# Shaping a nanobody against a PIN domain nuclease

The site on this PIN domain nuclease from an Acidobacteriota bacterium posed a mixed chemical problem. Its helices presented aliphatic and aromatic side chains alongside charged ones, while its loops offered polar backbone. A binder had to cover the greasy surface without stranding polar groups that water would otherwise satisfy.

Target sequence: MKYLLDTSVFLWGVAAEERLNVMAQEVLTAASSELYLSVAGTWEIAIKFALGSLPLPKAPSEYIPYAQRLWSIQTLNITQEHALRAGELPAHHRDPFDRMIIAQALSERMTLLTADRVLQKYKVNLIYCGK

Starting nanobody (VHH): QVQLVESGGGLVQPGGSLRLSCAASGIDISYHIVGWYRQAPGKQRELVARSLRKDRTVYADSVKGRFTISRDNDKSTVYLQMNSLKPEDTAVYYCNIVQVDREYLAFRDSWGQGTQVTVSS

This is the structural model for those sequences.
């Protein structure tokens, strides 16, 4: 099964998985799981680190590839189709990074892992990962 | 202090089997990611197998179906069962454990000194 991690699920999943519920932990450790991190999530982490609102022990250029290799998390690039679809989403959520990730999950037919209940308002396959 | 000691290497003929062991001290391996890497002369160290805890394992394509990673948490020991060995498997094999510091989202690698595996035709 193909799963797209939102930014917070990625960060918690690689380094603080106890903050995720049992279903999310089972997905992250299941042999059949194909895990993806969007470049939108990478971009959000890089911005927050540069602003000082997300402290990491290393720069994102070292941290993110290492964490992806450790957990075998693949990268999902952004296409023009993804970007156009993100603009067409209903206005349930304003965050452009989350809108891109939702559009990608729809376009690539992936199940979205998120800790944000607001995203359940979208017509996307979704697993809620919060406690 | 985390210490990793590999054993079980040696000389084996093609088609043979070996079981590598990695004894870990100073750590409860049940909570951590464990793995085996190898390095042949003149080559970069490469992943052989990784256990992401429960069911999720990762193998290099060159060893899939022949090698199996496992662990015994009670003995603090990580294993690599190597079957159908080929000359291309000749390398120093290193045990690796990754600890997570969840307060700072940090990772810390611990490595053993390595054990030589030689597959001689």
């Amino acid at each position: 099964m193909k799963y797209l991690l939102d930014t917070s699920v990625f960060l918690w999943g690689v380094a603080a998985e106890e903050r995720l519920n049992v279903m999310a932990q089972e997905v992250l450790t299941a042999a059949s799981s194909e895990l993806y991190l969007s470049v939108a999530g990478t971009w959000e982490i890089a911005i927050k680190f540069a602003l000082g609102s997300l402290p990491l022990p290393k720069a994102p250029s070292e941290y993110i590839p290492y964490a992806q290799r450790l957990w075998s998390i693949q990268t999902l690039n952004i296409t023009q189709e993804h970007a156009l679809r993100a603009g067409e989403l209903p206005a349930h959520h304003r965050d452009p990074f989350d809108r891109m990730i939702i559009a990608q999950a729809l376009s690539e037919r992936m199940t979205l892992l998120t800790a944000d209940r607001v995203l359940q308002k979208y017509k996307v396959n979704l697993i809620y990962c919060g406690k | 202090q985390v210490q990793l000691v590999e054993s079980g290497g040696g000389l084996v003929q093609p088609g043979g089997s070996l079981r590598l062991s990695c004894a870990a001290s100073g750590i409860d391996i049940s909570y951590h990611i464990v793995g085996w890497y190898r390095q042949a002369p003149g080559k970069q160290r490469e992943l052989v197998a990784r256990s992401l805890r429960k069911d999720r394992t990762v193998y290099a394509d060159s060893v899939k179906g022949r090698f199996t990673i496992s662990r015994d948490n009670d003995k603090s020991t990580v294993y690599l069962q190597m079957n159908s060995l080929k000359p291309e498997d000749t390398a120093v094999y290193y045990c690796n454990i990754v600890q997570v510091d969840r307060e700072y989202l940090a990772f810390r690698d611990s490595w053993g000194q390595g054990t030589q595996v030689t597959v001689s035709s």

All structures and outcomes here were computed, and none was measured in an assay. Positions are numbered sequentially along each chain, without an antibody numbering scheme. Mutations were always in the binder, and each design was compared with its parent, the best design up to that point.

## 1. L to A at position 52 and L to I at position 105

Grafting these two mutations onto the starting nanobody greatly loosened its predicted grip. Binder L52, in CDR2, had rested against target W71. Binder L105, in CDR3, had touched target A15 and hydrogen-bonded through its backbone to target Y63.

The mutant could not be placed reliably. Alanine removes nonpolar bulk and isoleucine moves a branch closer to the backbone, so either or both could have spoiled the fit. The parent was kept.

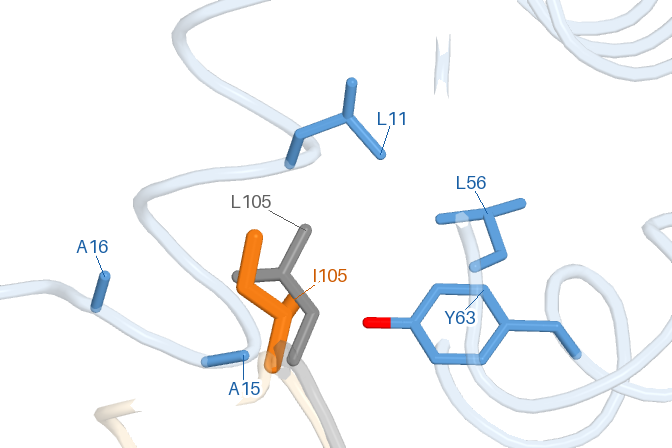
L to I at position 105 near target A15, L56 and Y63, with the old side chain gray, the new one orange and target residues blue. Each close-up shows one of several predicted models, with close polar atoms joined by dashes; the text counts only contacts that most of the models share.

## 2. K to Q at position 54

Once glutamine was introduced, the predicted interaction persisted essentially unaltered. The CDR2 lysine had only grazed target T29, and glutamine made no consistent contact. The positive charge apparently contributed little, and the parent stayed.

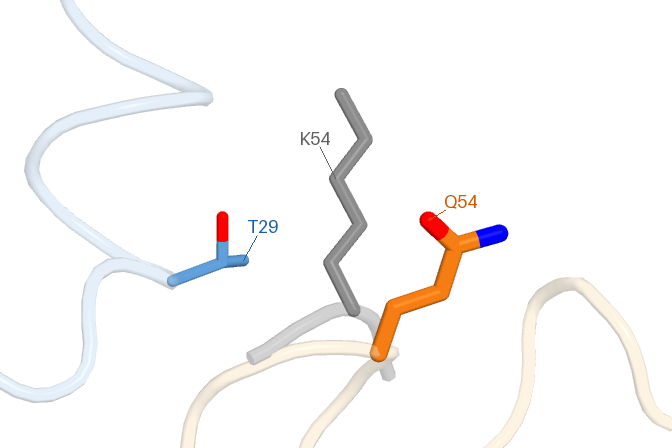
K to Q at position 54, beside target T29.

## 3. K to G at position 54

The glycine variant performed better than the parent in the prediction. Position 54 still only brushed target T29, but its neighbors gained hydrogen bonds: binder R53 to target Q25, and the binder D55 backbone to that of target T29.

Glycine permits backbone angles that lysine and glutamine disfavor, which may have let the loop settle closer. This design became the parent.

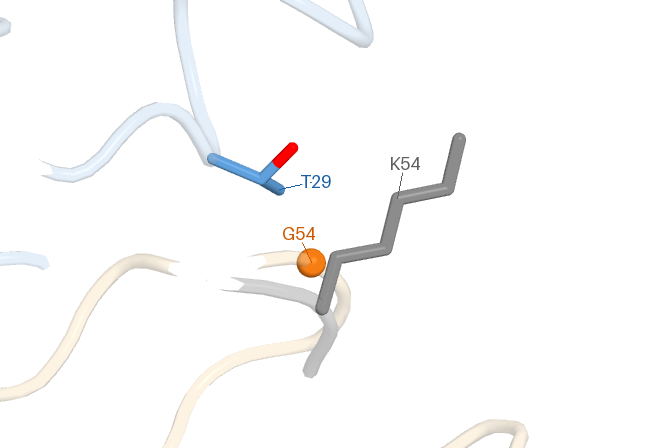
K to G at position 54, beside target T29.

## 4. F to H at position 107

Histidine probably impaired binding, according to the model. In CDR3, the phenylalanine had nestled among target V14, Y63, Y66, A67 and L70. Histidine still met Y63, Y66 and L70 and hydrogen-bonded to the V14 backbone, but lost A67.

The new bond likely could not repay the cost of putting a smaller, more polar ring in hydrophobic surroundings. The parent was retained.

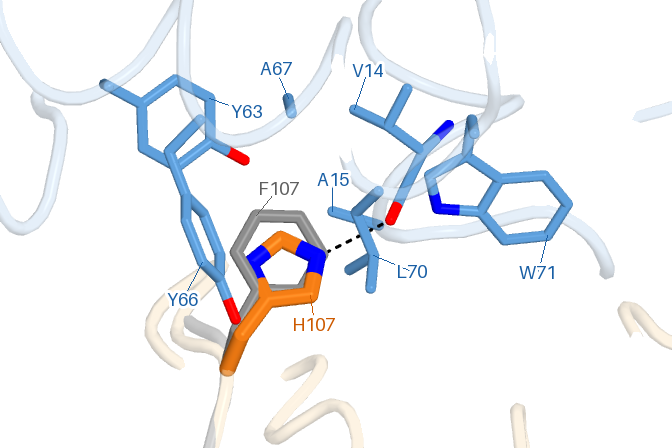
F to H at position 107, among target V14, Y63, Y66, A67 and L70.

## 5. R to T at position 56

The change to threonine seemed to hurt predicted binding severely. This CDR2 arginine had lain along target T29, A30, A31 and L35, hydrogen-bonding to the backbone of L28, W71 and S72, while its own backbone paired with T29.

No trustworthy pose emerged for the mutant. Threonine presumably lacked the reach and the hydrogen-bond donors to span these segments, and it was discarded.

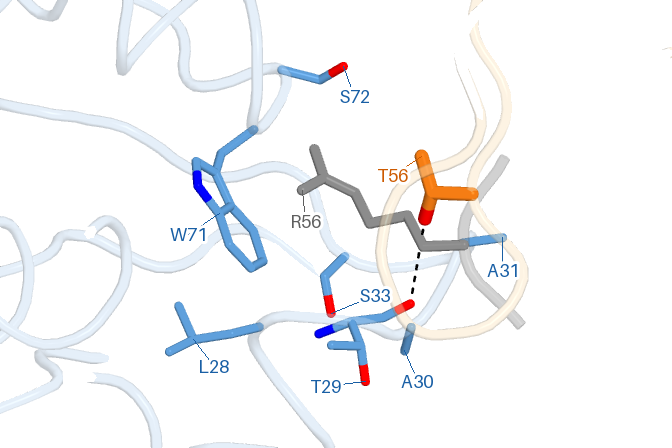
R to T at position 56, near target L28, T29, W71 and S72.

## 6. R to E at position 53

With glutamate present, the binder's modelled hold loosened drastically. Binder R53, also in CDR2, had formed a salt bridge with target E17, hydrogen-bonded to Q25 and leaned on T29.

The mutant had no dependable placement. Reversing the charge would remove the salt bridge and could repel E17. The parent stood.

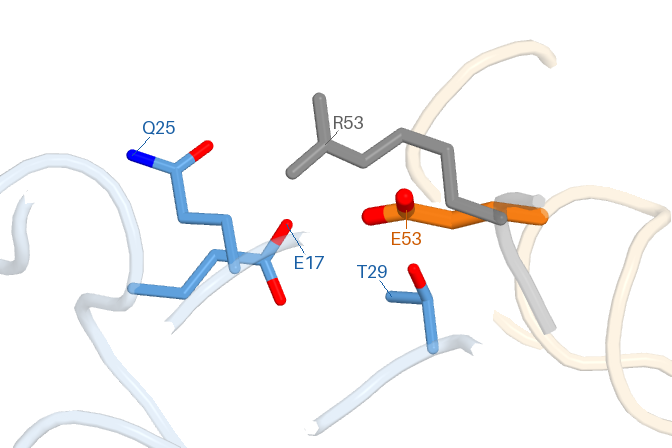
R to E at position 53, near target E17, Q25 and T29.

## 7. R to S at position 53

Putting serine into the parent greatly loosened its predicted grip. Again, the model could not settle on a binding arrangement.

Serine is uncharged, so repulsion alone could not account for both results at this position. Losing arginine's long, positive reach to target E17 and Q25 was the likelier common cause, and arginine stayed.

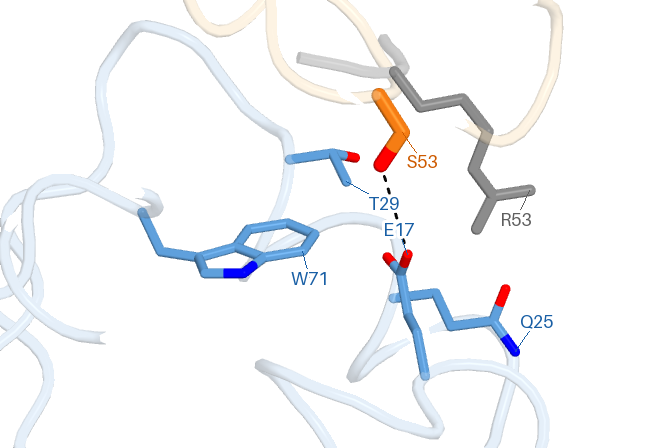
R to S at position 53, near target E17, Q25 and T29.

## 8. L to F at position 52

Once phenylalanine was introduced, the predicted interaction strengthened greatly. Leucine had contacted target W71, whereas the ring reached both L70 and W71.

A broad aromatic face plausibly covered this hydrophobic patch more fully, outweighing the loss of the hydrogen bond from binder R56 to the target L28 backbone. This design became the parent.

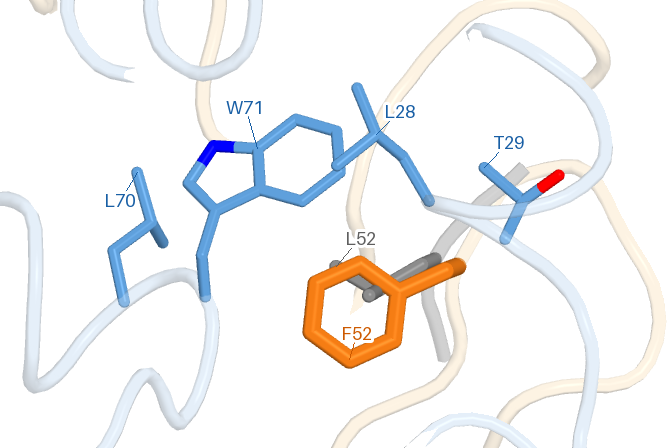
L to F at position 52, beside target L70 and W71.

## 9. D to E at position 109

The glutamate variant performed worse than the parent in the prediction. It preserved the CDR3 aspartate's hydrogen bond to target Y66 and also lay against that residue.

Elsewhere, however, binder I33 lost contact with target L70, and binder D55 and R56 lost a hydrogen bond and a packing contact, respectively, with target A31. The longer side chain may have nudged the whole binder in this background. The parent was kept.

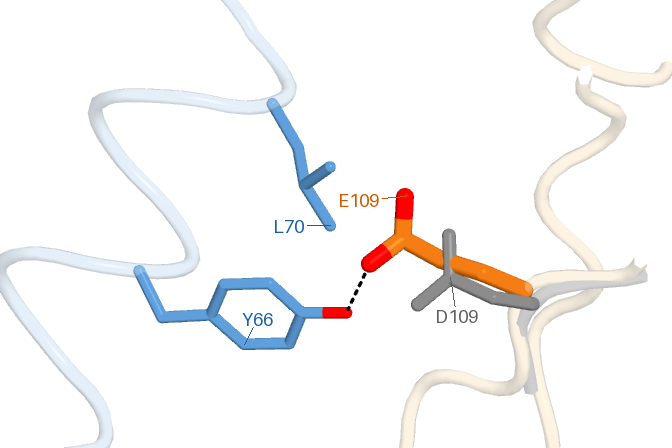
D to E at position 109, near target Y66 and L70.

## 10. V to I at position 58

Isoleucine probably made no real difference to modelled binding. The CDR2 valine had just skimmed target S72, and the larger side chain made fuller contact. Extra nonpolar surface against a small polar residue apparently offered little, so valine remained.

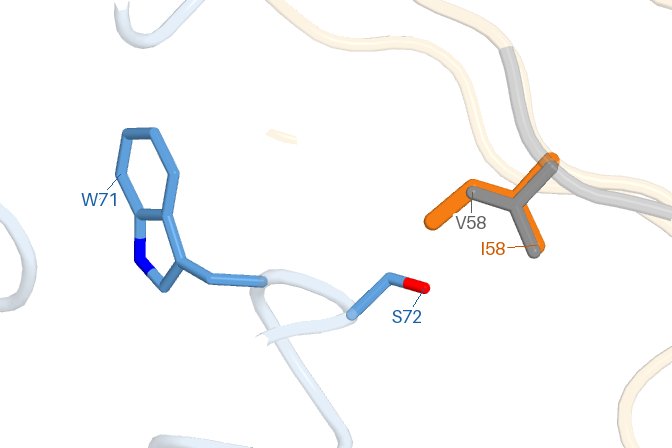
V to I at position 58, near target W71 and S72.

## 11. D to S at position 55

The change to serine seemed to hurt predicted binding. Like the CDR2 aspartate, it paired with the target T29 backbone and hydrogen-bonded to the A31 backbone, but it no longer nestled against A31.

That lost packing may explain the decline, although a role for the missing charge could not be excluded. The parent stood.

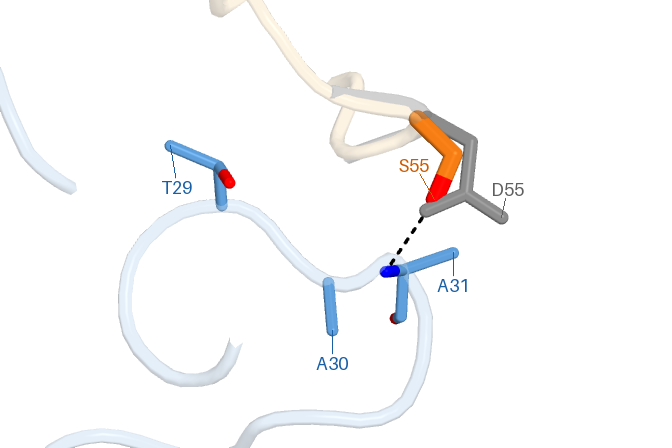
D to S at position 55, beside target T29, A30 and A31.

## 12. R to S at position 102 and D to E at position 109

With both mutations present, the binder's modelled hold tightened. In CDR3, S102 traded arginine's salt bridge and packing with target E18 for a hydrogen bond, while keeping the contact with A16 and the backbone bond to R19. Binder E109 again bonded to and lay against target Y66.

Because E109 alone had hurt this same parent, serine appeared to tip the balance, though it was never tried alone. The contacts did not explain why giving up a salt bridge helped. Both mutations were carried into the new parent.

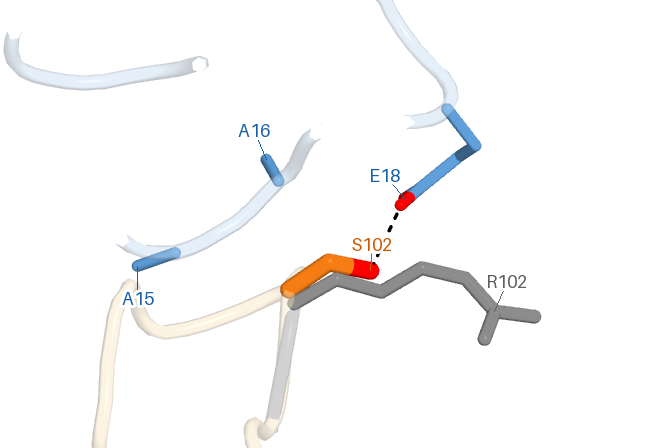
R to S at position 102, near target A15, A16 and E18.

## 13. R to L at position 56

Grafting leucine onto the parent sharply loosened its predicted grip. The backbone pairing with target T29 and the contact with A31 survived. Packing against T29, A30 and L35 disappeared, as did the hydrogen bonds to the W71 and S72 backbone. Binder R50 also lost its bond to the target L70 backbone.

Leucine's side chain cannot donate hydrogen bonds, and nonpolar bulk was apparently no substitute. It was rejected.

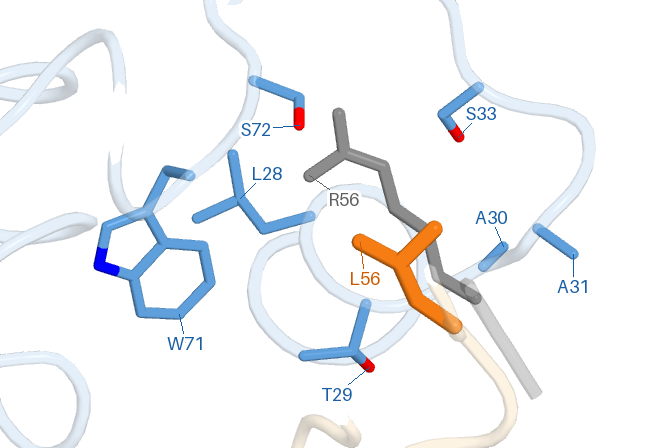
R to L at position 56, near target T29, A31, W71 and S72.

## 14. I to L at position 33 and R to K at position 56

Once this pair was introduced, the predicted interaction weakened. In CDR1, L33 touched target L70 and W71 just as isoleucine had. Binder K56 kept its interactions with target T29, A31 and W71 but lost A30, L35 and S72. Binder R50 lost its bonds to the target R69 and L70 backbone.

Lysine preserves the charge, but its amine cannot bridge acceptors as arginine's broad guanidinium can. That was a plausible cause, although neither mutation was isolated. The parent remained.

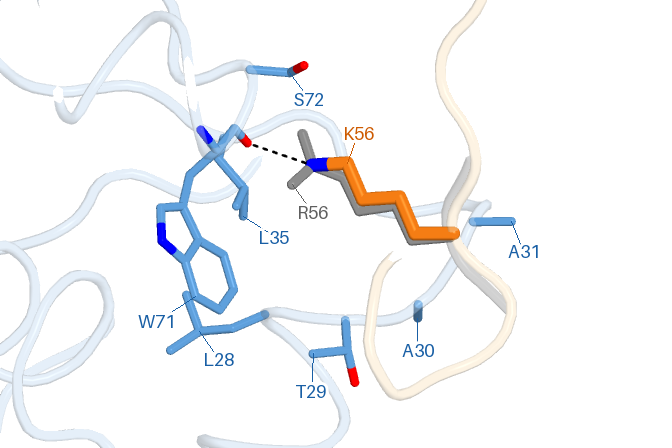
R to K at position 56, near target T29, A31, L35, W71 and S72.

## 15. G to L at position 54 and R to E at position 56

This variant performed far worse than the parent in the prediction. Binder L54 found no consistent partner, and E56 retained only packing against target T29 and A30. Binder R50 and D55 lost their bonds to the backbone of target R69 and T29, respectively.

A carboxylate cannot donate hydrogen bonds to backbone carbonyls, and leucine may have restricted the loop. Their effects could not be separated, and neither was kept.

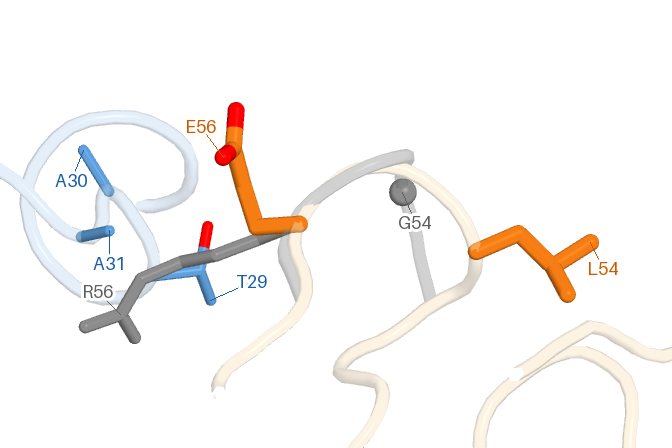
R to E at position 56 and G to L at position 54, near target T29, A30 and A31, with the old binder laid onto the new pose.

## The resulting nanobody

Design 12 was the best overall, carrying F52, G54, S102 and E109. Its interface was modelled confidently, and its predicted binding was far better than that of the starting nanobody.

Final sequence: QVQLVESGGGLVQPGGSLRLSCAASGIDISYHIVGWYRQAPGKQRELVARSFRGDRTVYADSVKGRFTISRDNDKSTVYLQMNSLKPEDTAVYYCNIVQVDSEYLAFRESWGQGTQVTVSS

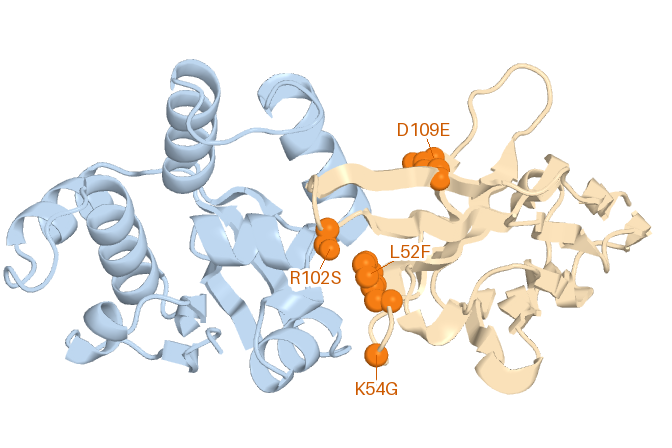
The final complex, with the target pale blue, the binder pale orange and side chains that differ from the start shown as orange spheres.

## What this target wanted from a binder

The predictions favored hydrophobic aromatic rings at binder positions 52 and 107, with F52 against target L70 and W71, and F107 among V14, Y63, Y66, A67 and L70. Binder I33, V98, V100, L105 and A106 supplied further nonpolar contact, though none was tested alone.

They also favored long, positive hydrogen-bond donors in CDR2: R53 for target E17 and Q25, and R56 for the W71 and S72 backbone, with R50 bonding to the backbone nearby. Between R53 and R56, flexible G54 and close-fitting D55 suited the loop. In CDR3, small, polar S102 was favored together with E109, while position 58 accepted valine or isoleucine equally.

The changes to avoid, by these predictions, were shortening or reversing the charge of R53 or R56, making the ring at 107 polar, shrinking D55 to serine, and introducing E109 on its own.